# Side-chain swaps in a minibinder against an actinomycete polyketide cyclase/dehydrase

## Sequences and site

Target, a polyketide cyclase/dehydrase from Actinomycetes (possibly a single domain of it): MTRVRVVHEADLPWSVSQVWRVVTNVDQWRWRSDLERCERVGEHDFVEYPNGATPIRFTTVRREEERVWEFTINGESLKGSWQGVFTSTASGCLARFTEDVVVRGRFVPRWVARLFLRSYQARYFRDLRAELRRRYGEAGA

Starting binder, 69 residues: QVFTEDELVKLLEALLAYRAKVEEASKNNPDDGGEELLKDFKFFLKMAIFIFENFRDEVKEKEKEKEKQ

The site centres on a helical stretch of the target running from Trp111 to Arg126, together with the preceding loop, Arg104 to Pro109. Aromatic and aliphatic side chains fill the middle, with arginines toward either end and the target loops around Gly52 and Glu76 alongside. The binder meets this surface with two helices and a short N-terminal loop.

All structures and binding outcomes here are computer predictions, not measurements. Each round applies one or more swaps to the incumbent, the best binder so far, and is judged against it.

## Contacts along the two helices

Round 1 tests p.Lys21Leu + p.Lys46Thr. In binder helix 1, Lys21 lies against target Phe107; in helix 2, Lys46 hydrogen-bonds to the backbone of target Gly52. The pair is expected to reduce affinity and is set aside. Neither replacement keeps a stable hold on the target, and binder Tyr18 loses target Val108. The shorter side chains probably lack the reach of lysine, although the cost cannot be assigned to either one.

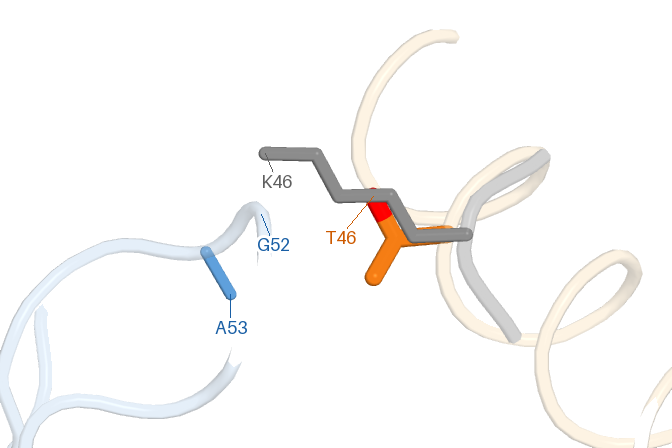
Close-up of p.Lys46Thr with target Gly52 and Ala53, showing the old side chain in gray, the new one in orange and target residues in blue. Each close-up shows one of several predicted models, with close polar atoms joined by dashes; the text follows the consensus of the predictions, so the two can differ.

Round 2 introduces p.Leu11Ala in helix 1, where the leucine rests on target Val112. A large reduction in affinity is expected, so the leucine stays. The alanine touches target Trp111 instead of Val112, and binder Lys46 and Asn54 lose hydrogen bonds some distance away. Trimming leucine to a methyl group likely leaves a hydrophobic gap and alters how the whole binder sits.

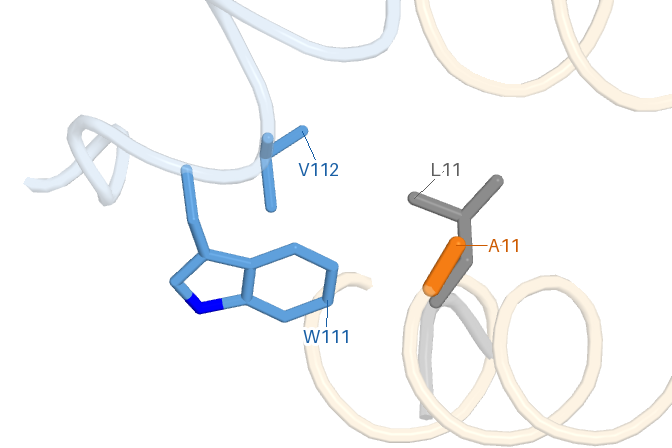
Close-up of p.Leu11Ala with target Trp111 and Val112.

In round 3, p.Glu5Lys + p.Lys21Arg changes two helix 1 residues: Glu5, which has no lasting target contact, and Lys21, the neighbour of target Phe107. Predicted affinity is essentially unchanged, and the incumbent stands. Lys5 remains free, Arg21 keeps the Phe107 contact, and binder Leu37 picks up target Arg106. Like lysine, arginine has a long stem that can plausibly lie along an aromatic ring.

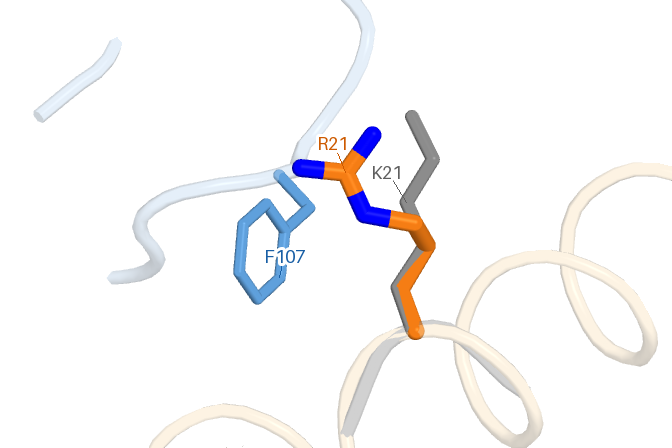
Close-up of p.Lys21Arg with target Phe107.

Round 4 makes p.Phe50Trp in helix 2, where the phenylalanine sits among target Phe116, Ser119, Tyr120 and Arg123. This swap is expected to reduce affinity and is dropped. The tryptophan retains all these neighbours, reaches target Asp34 and adds a hydrogen bond to Ser119. The added contacts do not explain the loss; the larger ring may simply be hard to accommodate.

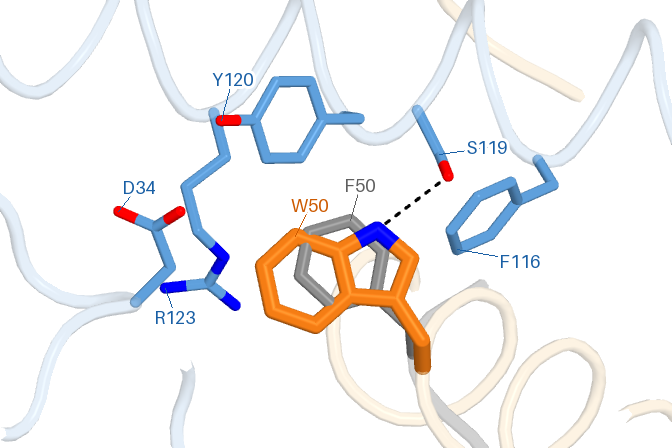
Close-up of p.Phe50Trp with target Asp34, Phe116, Ser119, Tyr120 and Arg123.

## The charged edges and the surface between them

Round 5 combines p.Leu37Ser + p.Asn54Glu, both in helix 2. Leu37 has no consistent partner on the target, while Asn54 hydrogen-bonds to target Arg123, Arg126 and the Ser119 backbone. Little change in affinity is expected, and neither swap is adopted. Ser37 hydrogen-bonds to target Arg106, and Glu54 forms salt bridges with Arg123 and Arg126. The charges are complementary, but pairing them near solvent may barely repay the cost of shedding water.

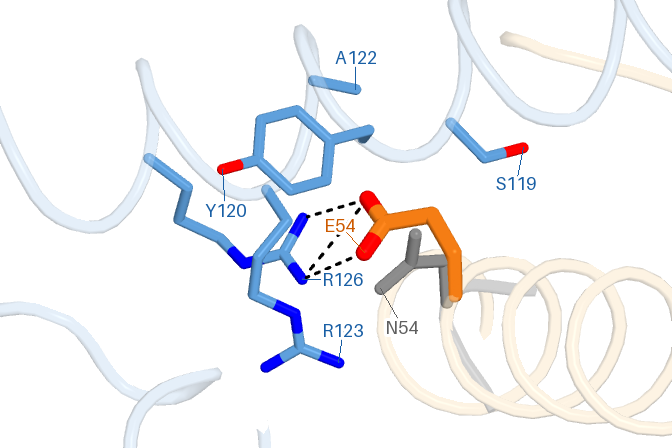
Close-up of p.Asn54Glu with target Ser119, Tyr120, Ala122, Arg123 and Arg126.

Round 6 examines p.Phe3Trp + p.Met47Ile. Phe3, in the binder's N-terminal loop, leans on target Leu115, and Met47 in helix 2 spans target Val108 and Phe116. Together the swaps are expected to reduce affinity, leaving the incumbent in place. Trp3 only grazes Leu115, and Ile47 keeps Phe116 but loses Val108. Either a poorly seated indole or the loss of methionine's flexible reach could be responsible.

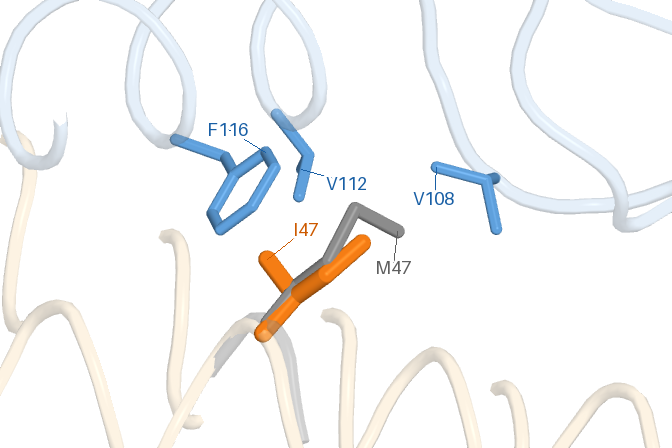
Close-up of p.Met47Ile with target Val108, Val112 and Phe116.

Round 7 reverses a charge in helix 2 with p.Lys39Glu. The lysine forms a salt bridge with target Glu76 and lies beside target Arg104. Affinity is expected to stay about level, and the lysine is retained. Glu39 loses the bridge and merely brushes Arg104, while binder Glu36 loses its own bridge to that arginine. These ion pairs appear to contribute little net binding energy.

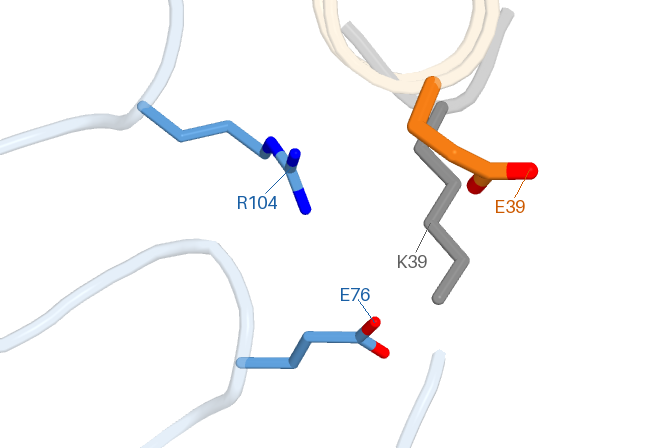
Close-up of p.Lys39Glu with target Glu76 and Arg104.

In round 8, p.Met47Ile + p.Asn54Phe replaces the methionine touching target Val108 and Phe116 and the asparagine bonded to target Ser119, Arg123 and Arg126. The combination is expected to reduce affinity and is not kept. Ile47 again loses Val108. Phe54 lies against target Ser119, Ala122 and Arg123 without hydrogen bonds, and binder Asp57 switches from Arg123 to Arg126. The isoleucine shared with round 6 is a reasonable suspect, but it is never tested alone.

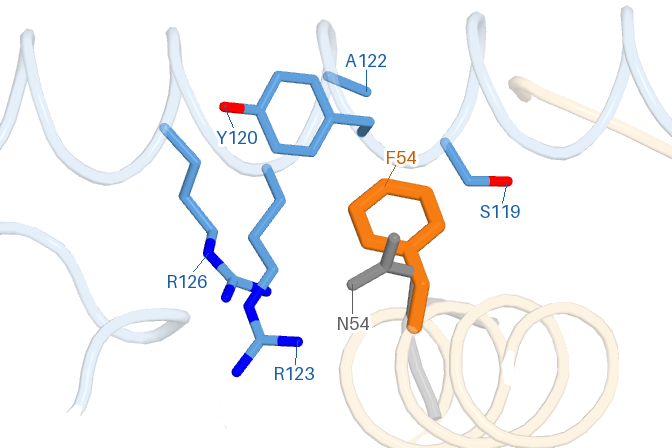
Close-up of p.Asn54Phe with target Ser119, Tyr120, Ala122, Arg123 and Arg126.

Round 9 turns to helix 1 with p.Lys10Phe + p.Tyr18Leu. Lys10 runs along target Trp111, and Tyr18 covers target Phe107 and Val108. The pair is expected to reduce affinity sharply and is discarded. Phe10 still meets Trp111, but Leu18 reaches only Phe107. Contacts around the target loop also rearrange: binder Lys21 leaves Phe107, and binder Leu37 and Asp40 engage Arg106. Losing the broad tyrosine ring may unsettle this region, though an effect of Phe10 cannot be excluded.

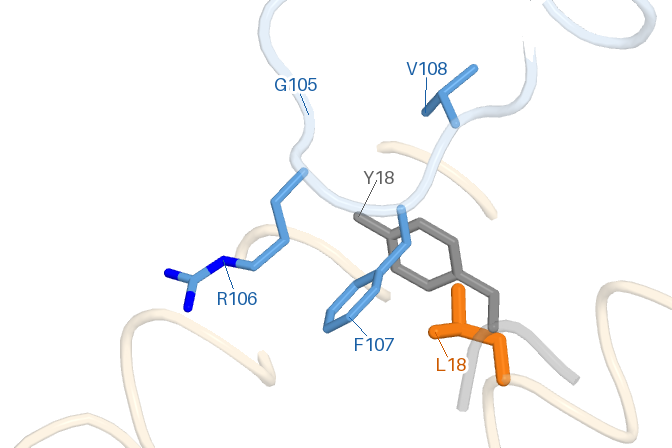
Close-up of p.Tyr18Leu with target Gly105, Arg106, Phe107 and Val108.

Round 10 applies p.Asn54Thr alone, replacing the amide that bonds to target Ser119, Arg123 and Arg126. No appreciable shift in affinity is expected, so the incumbent remains. Thr54 touches only Ser119, while binder Glu53 pairs with Arg123 and binder Asp57 with Arg126. These nearby acids may compensate for the missing hydrogen bonds.

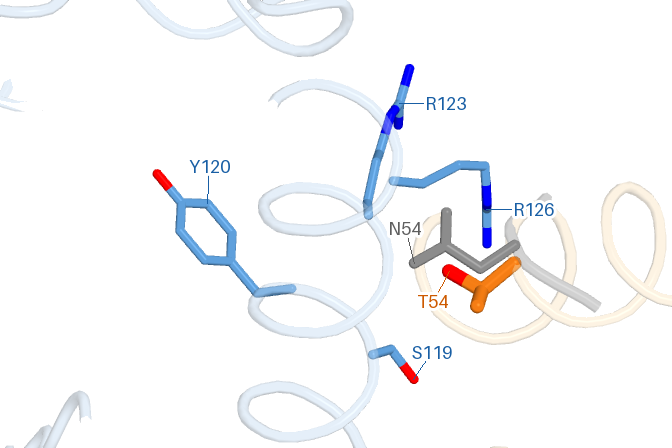
Close-up of p.Asn54Thr with target Ser119, Tyr120, Arg123 and Arg126.

Round 11 replaces the same hydrogen-bonding asparagine with a nonpolar residue, p.Asn54Leu. The result is a tie in predicted affinity, and the swap is not taken up. Leu54 rests against target Ser119 and Arg123, and binder Asp57 moves from Arg123 to Arg126. With threonine and leucine both tolerated, the asparagine's hydrogen bonds appear dispensable.

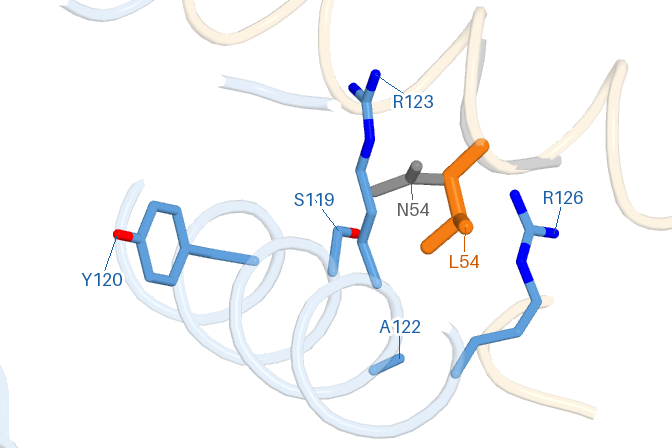
Close-up of p.Asn54Leu with target Ser119, Tyr120, Ala122, Arg123 and Arg126.

## Along the target helix

Round 12 tests p.Phe3Val in the N-terminal loop, where the aromatic ring contacts target Leu115. The swap is expected to enhance affinity, and this variant becomes the incumbent. Val3 preserves the Leu115 contact, and binder Glu7 now joins it there. Further along, binder Phe50 reaches target Asp34 and binder Glu53 pairs with target Arg123, while Asn54 gives up its hydrogen bonds to Ser119 and Arg123. A compact side chain may let this end of the binder settle more comfortably, which would also fit the weak contact made by tryptophan in round 6.

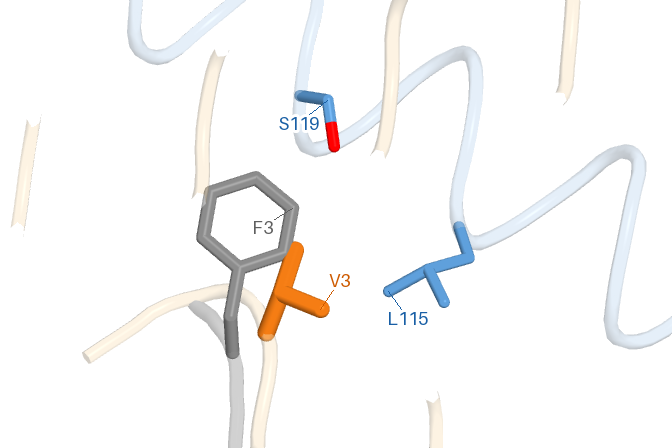
Close-up of p.Phe3Val with target Leu115 and Ser119.

Round 13 adds p.Phe50Val + p.Asn54Glu to the Val3 binder. Here Phe50 contacts target Asp34, Phe116, Ser119, Tyr120 and Arg123, while Asn54 touches Ser119 and hydrogen-bonds to Arg126. The pair is expected to enhance affinity further, and both swaps enter the incumbent. Val50 keeps Phe116, Ser119 and Tyr120, and Glu54 forms a salt bridge with Arg126. Binder Phe43 gains target Phe116, and the hydrogen bond from binder Lys46 moves from the backbone of target Gly52 to that of Asn51. Less bulk at position 50 may seat helix 2 better, consistent with the tryptophan result in round 4. Neither swap is isolated, however, and Glu54 may matter more here than in round 5.

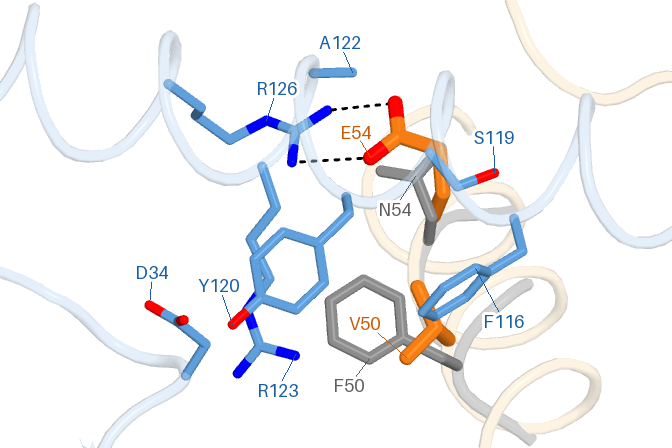
Close-up of p.Phe50Val + p.Asn54Glu with target Asp34, Phe116, Ser119, Tyr120, Ala122, Arg123 and Arg126.

## Helix flanks and binder loops

Round 14 removes a charge from helix 2 with p.Glu58Gln, at a residue in only glancing contact with target Arg126. Affinity is expected to hold steady, and the glutamate stays. Gln58 has no persistent target partner. Binder Glu54, Asp57 and Glu61 already surround that arginine, probably making another acid redundant.

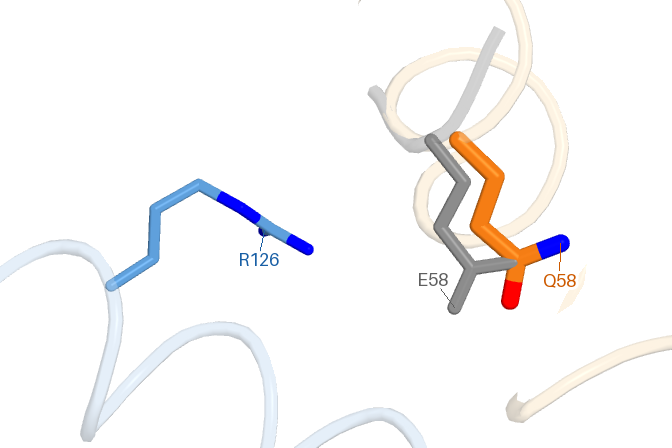
Close-up of p.Glu58Gln with target Arg126.

Round 15 brings p.Ser26Val + p.Lys42Ile, in helices 1 and 2 respectively; neither original residue regularly touches the target. Predicted affinity scarcely moves, and the incumbent is unchanged. The replacements also stay clear of the target, and minor contacts shift, with binder Lys46 returning to target Gly52. Extra hydrophobic surface presumably offers little without a partner to bury it against.

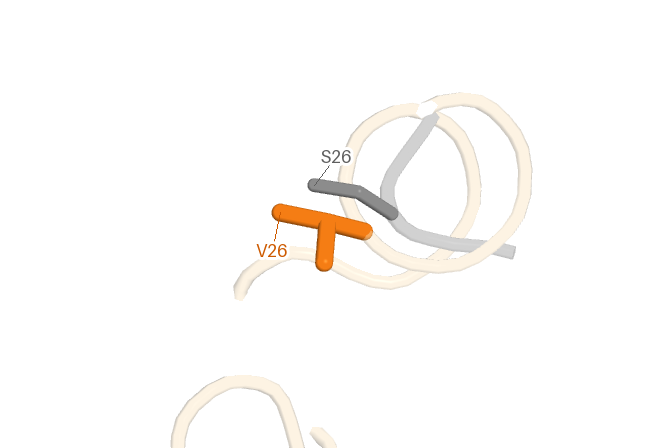
Close-up of p.Ser26Val, with no target residue near enough to draw.

In round 16, p.Thr4Ser alters an N-terminal loop residue that has no sustained target contact. The swap is expected to be neutral for affinity and is left out. Ser4 is likewise unengaged, and since it retains the hydroxyl, the lost methyl group probably matters little.

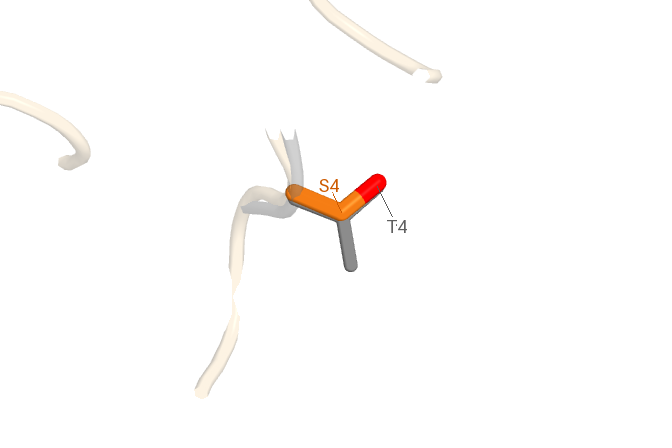
Close-up of p.Thr4Ser, with no target residue near enough to draw.

Round 17 places p.Gly33Leu in the loop between the helices, where the glycine makes no stable contact with the target. Affinity is expected to be much the same, and the glycine is kept. Leu33 finds no partner, and binder Lys46 loses its contact with target Ala53. The loop seems able to accept a side chain without benefiting from it.

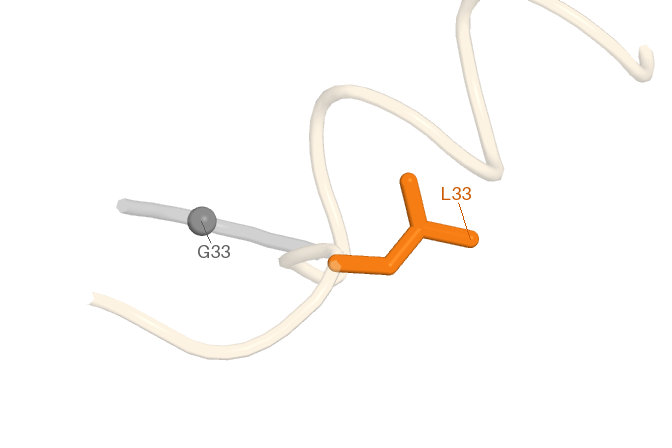
Close-up of p.Gly33Leu, with the old binder laid onto the new pose and no target residue near enough to draw.

## The interface as a whole

The best design is the round 13 variant, carrying p.Phe3Val + p.Phe50Val + p.Asn54Glu. It is expected to enhance affinity greatly over the starting binder, and its interface is predicted with confidence.

Final binder: QVVTEDELVKLLEALLAYRAKVEEASKNNPDDGGEELLKDFKFFLKMAIVIFEEFRDEVKEKEKEKEKQ

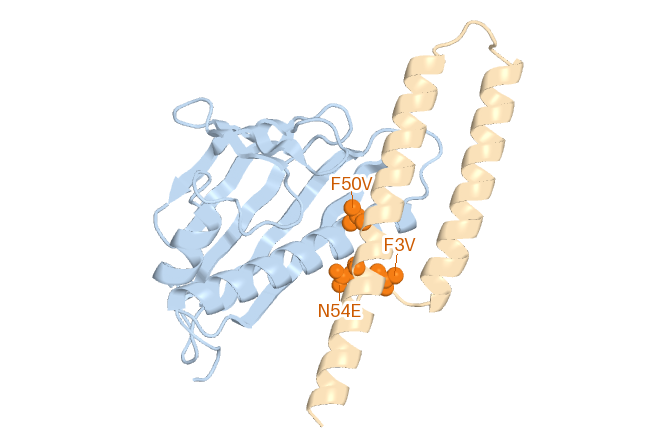
The final complex, with the target in pale blue, the binder in pale orange and side chains that differ from the start as orange spheres.

The predictions favor a continuous hydrophobic face over target Phe107, Val108, Val112, Leu115 and Phe116. The clearest requirement is at binder position 11, where leucine reaches Val112 and alanine falls short. Binder Tyr18, flexible Met47 and a long side chain at position 21 also seem worth preserving, although that evidence comes from paired swaps. Binder Phe43, Phe44 and Ile51 complete the modelled core but remain untested.

At binder position 3, beside target Leu115, the predictions favor compact valine. They also favor valine at position 50, beside target Phe116 and Tyr120, when it accompanies Glu54. Acidic binder residues complement target Arg104, Arg123 and Arg126, but position 54 accepts varied chemistry and individual salt bridges appear to count for little.

The changes to avoid are shrinking Leu11, enlarging position 50 to tryptophan and, more tentatively, giving up contacts with target Val108. Adding hydrophobic residues away from the interface brings no predicted gain.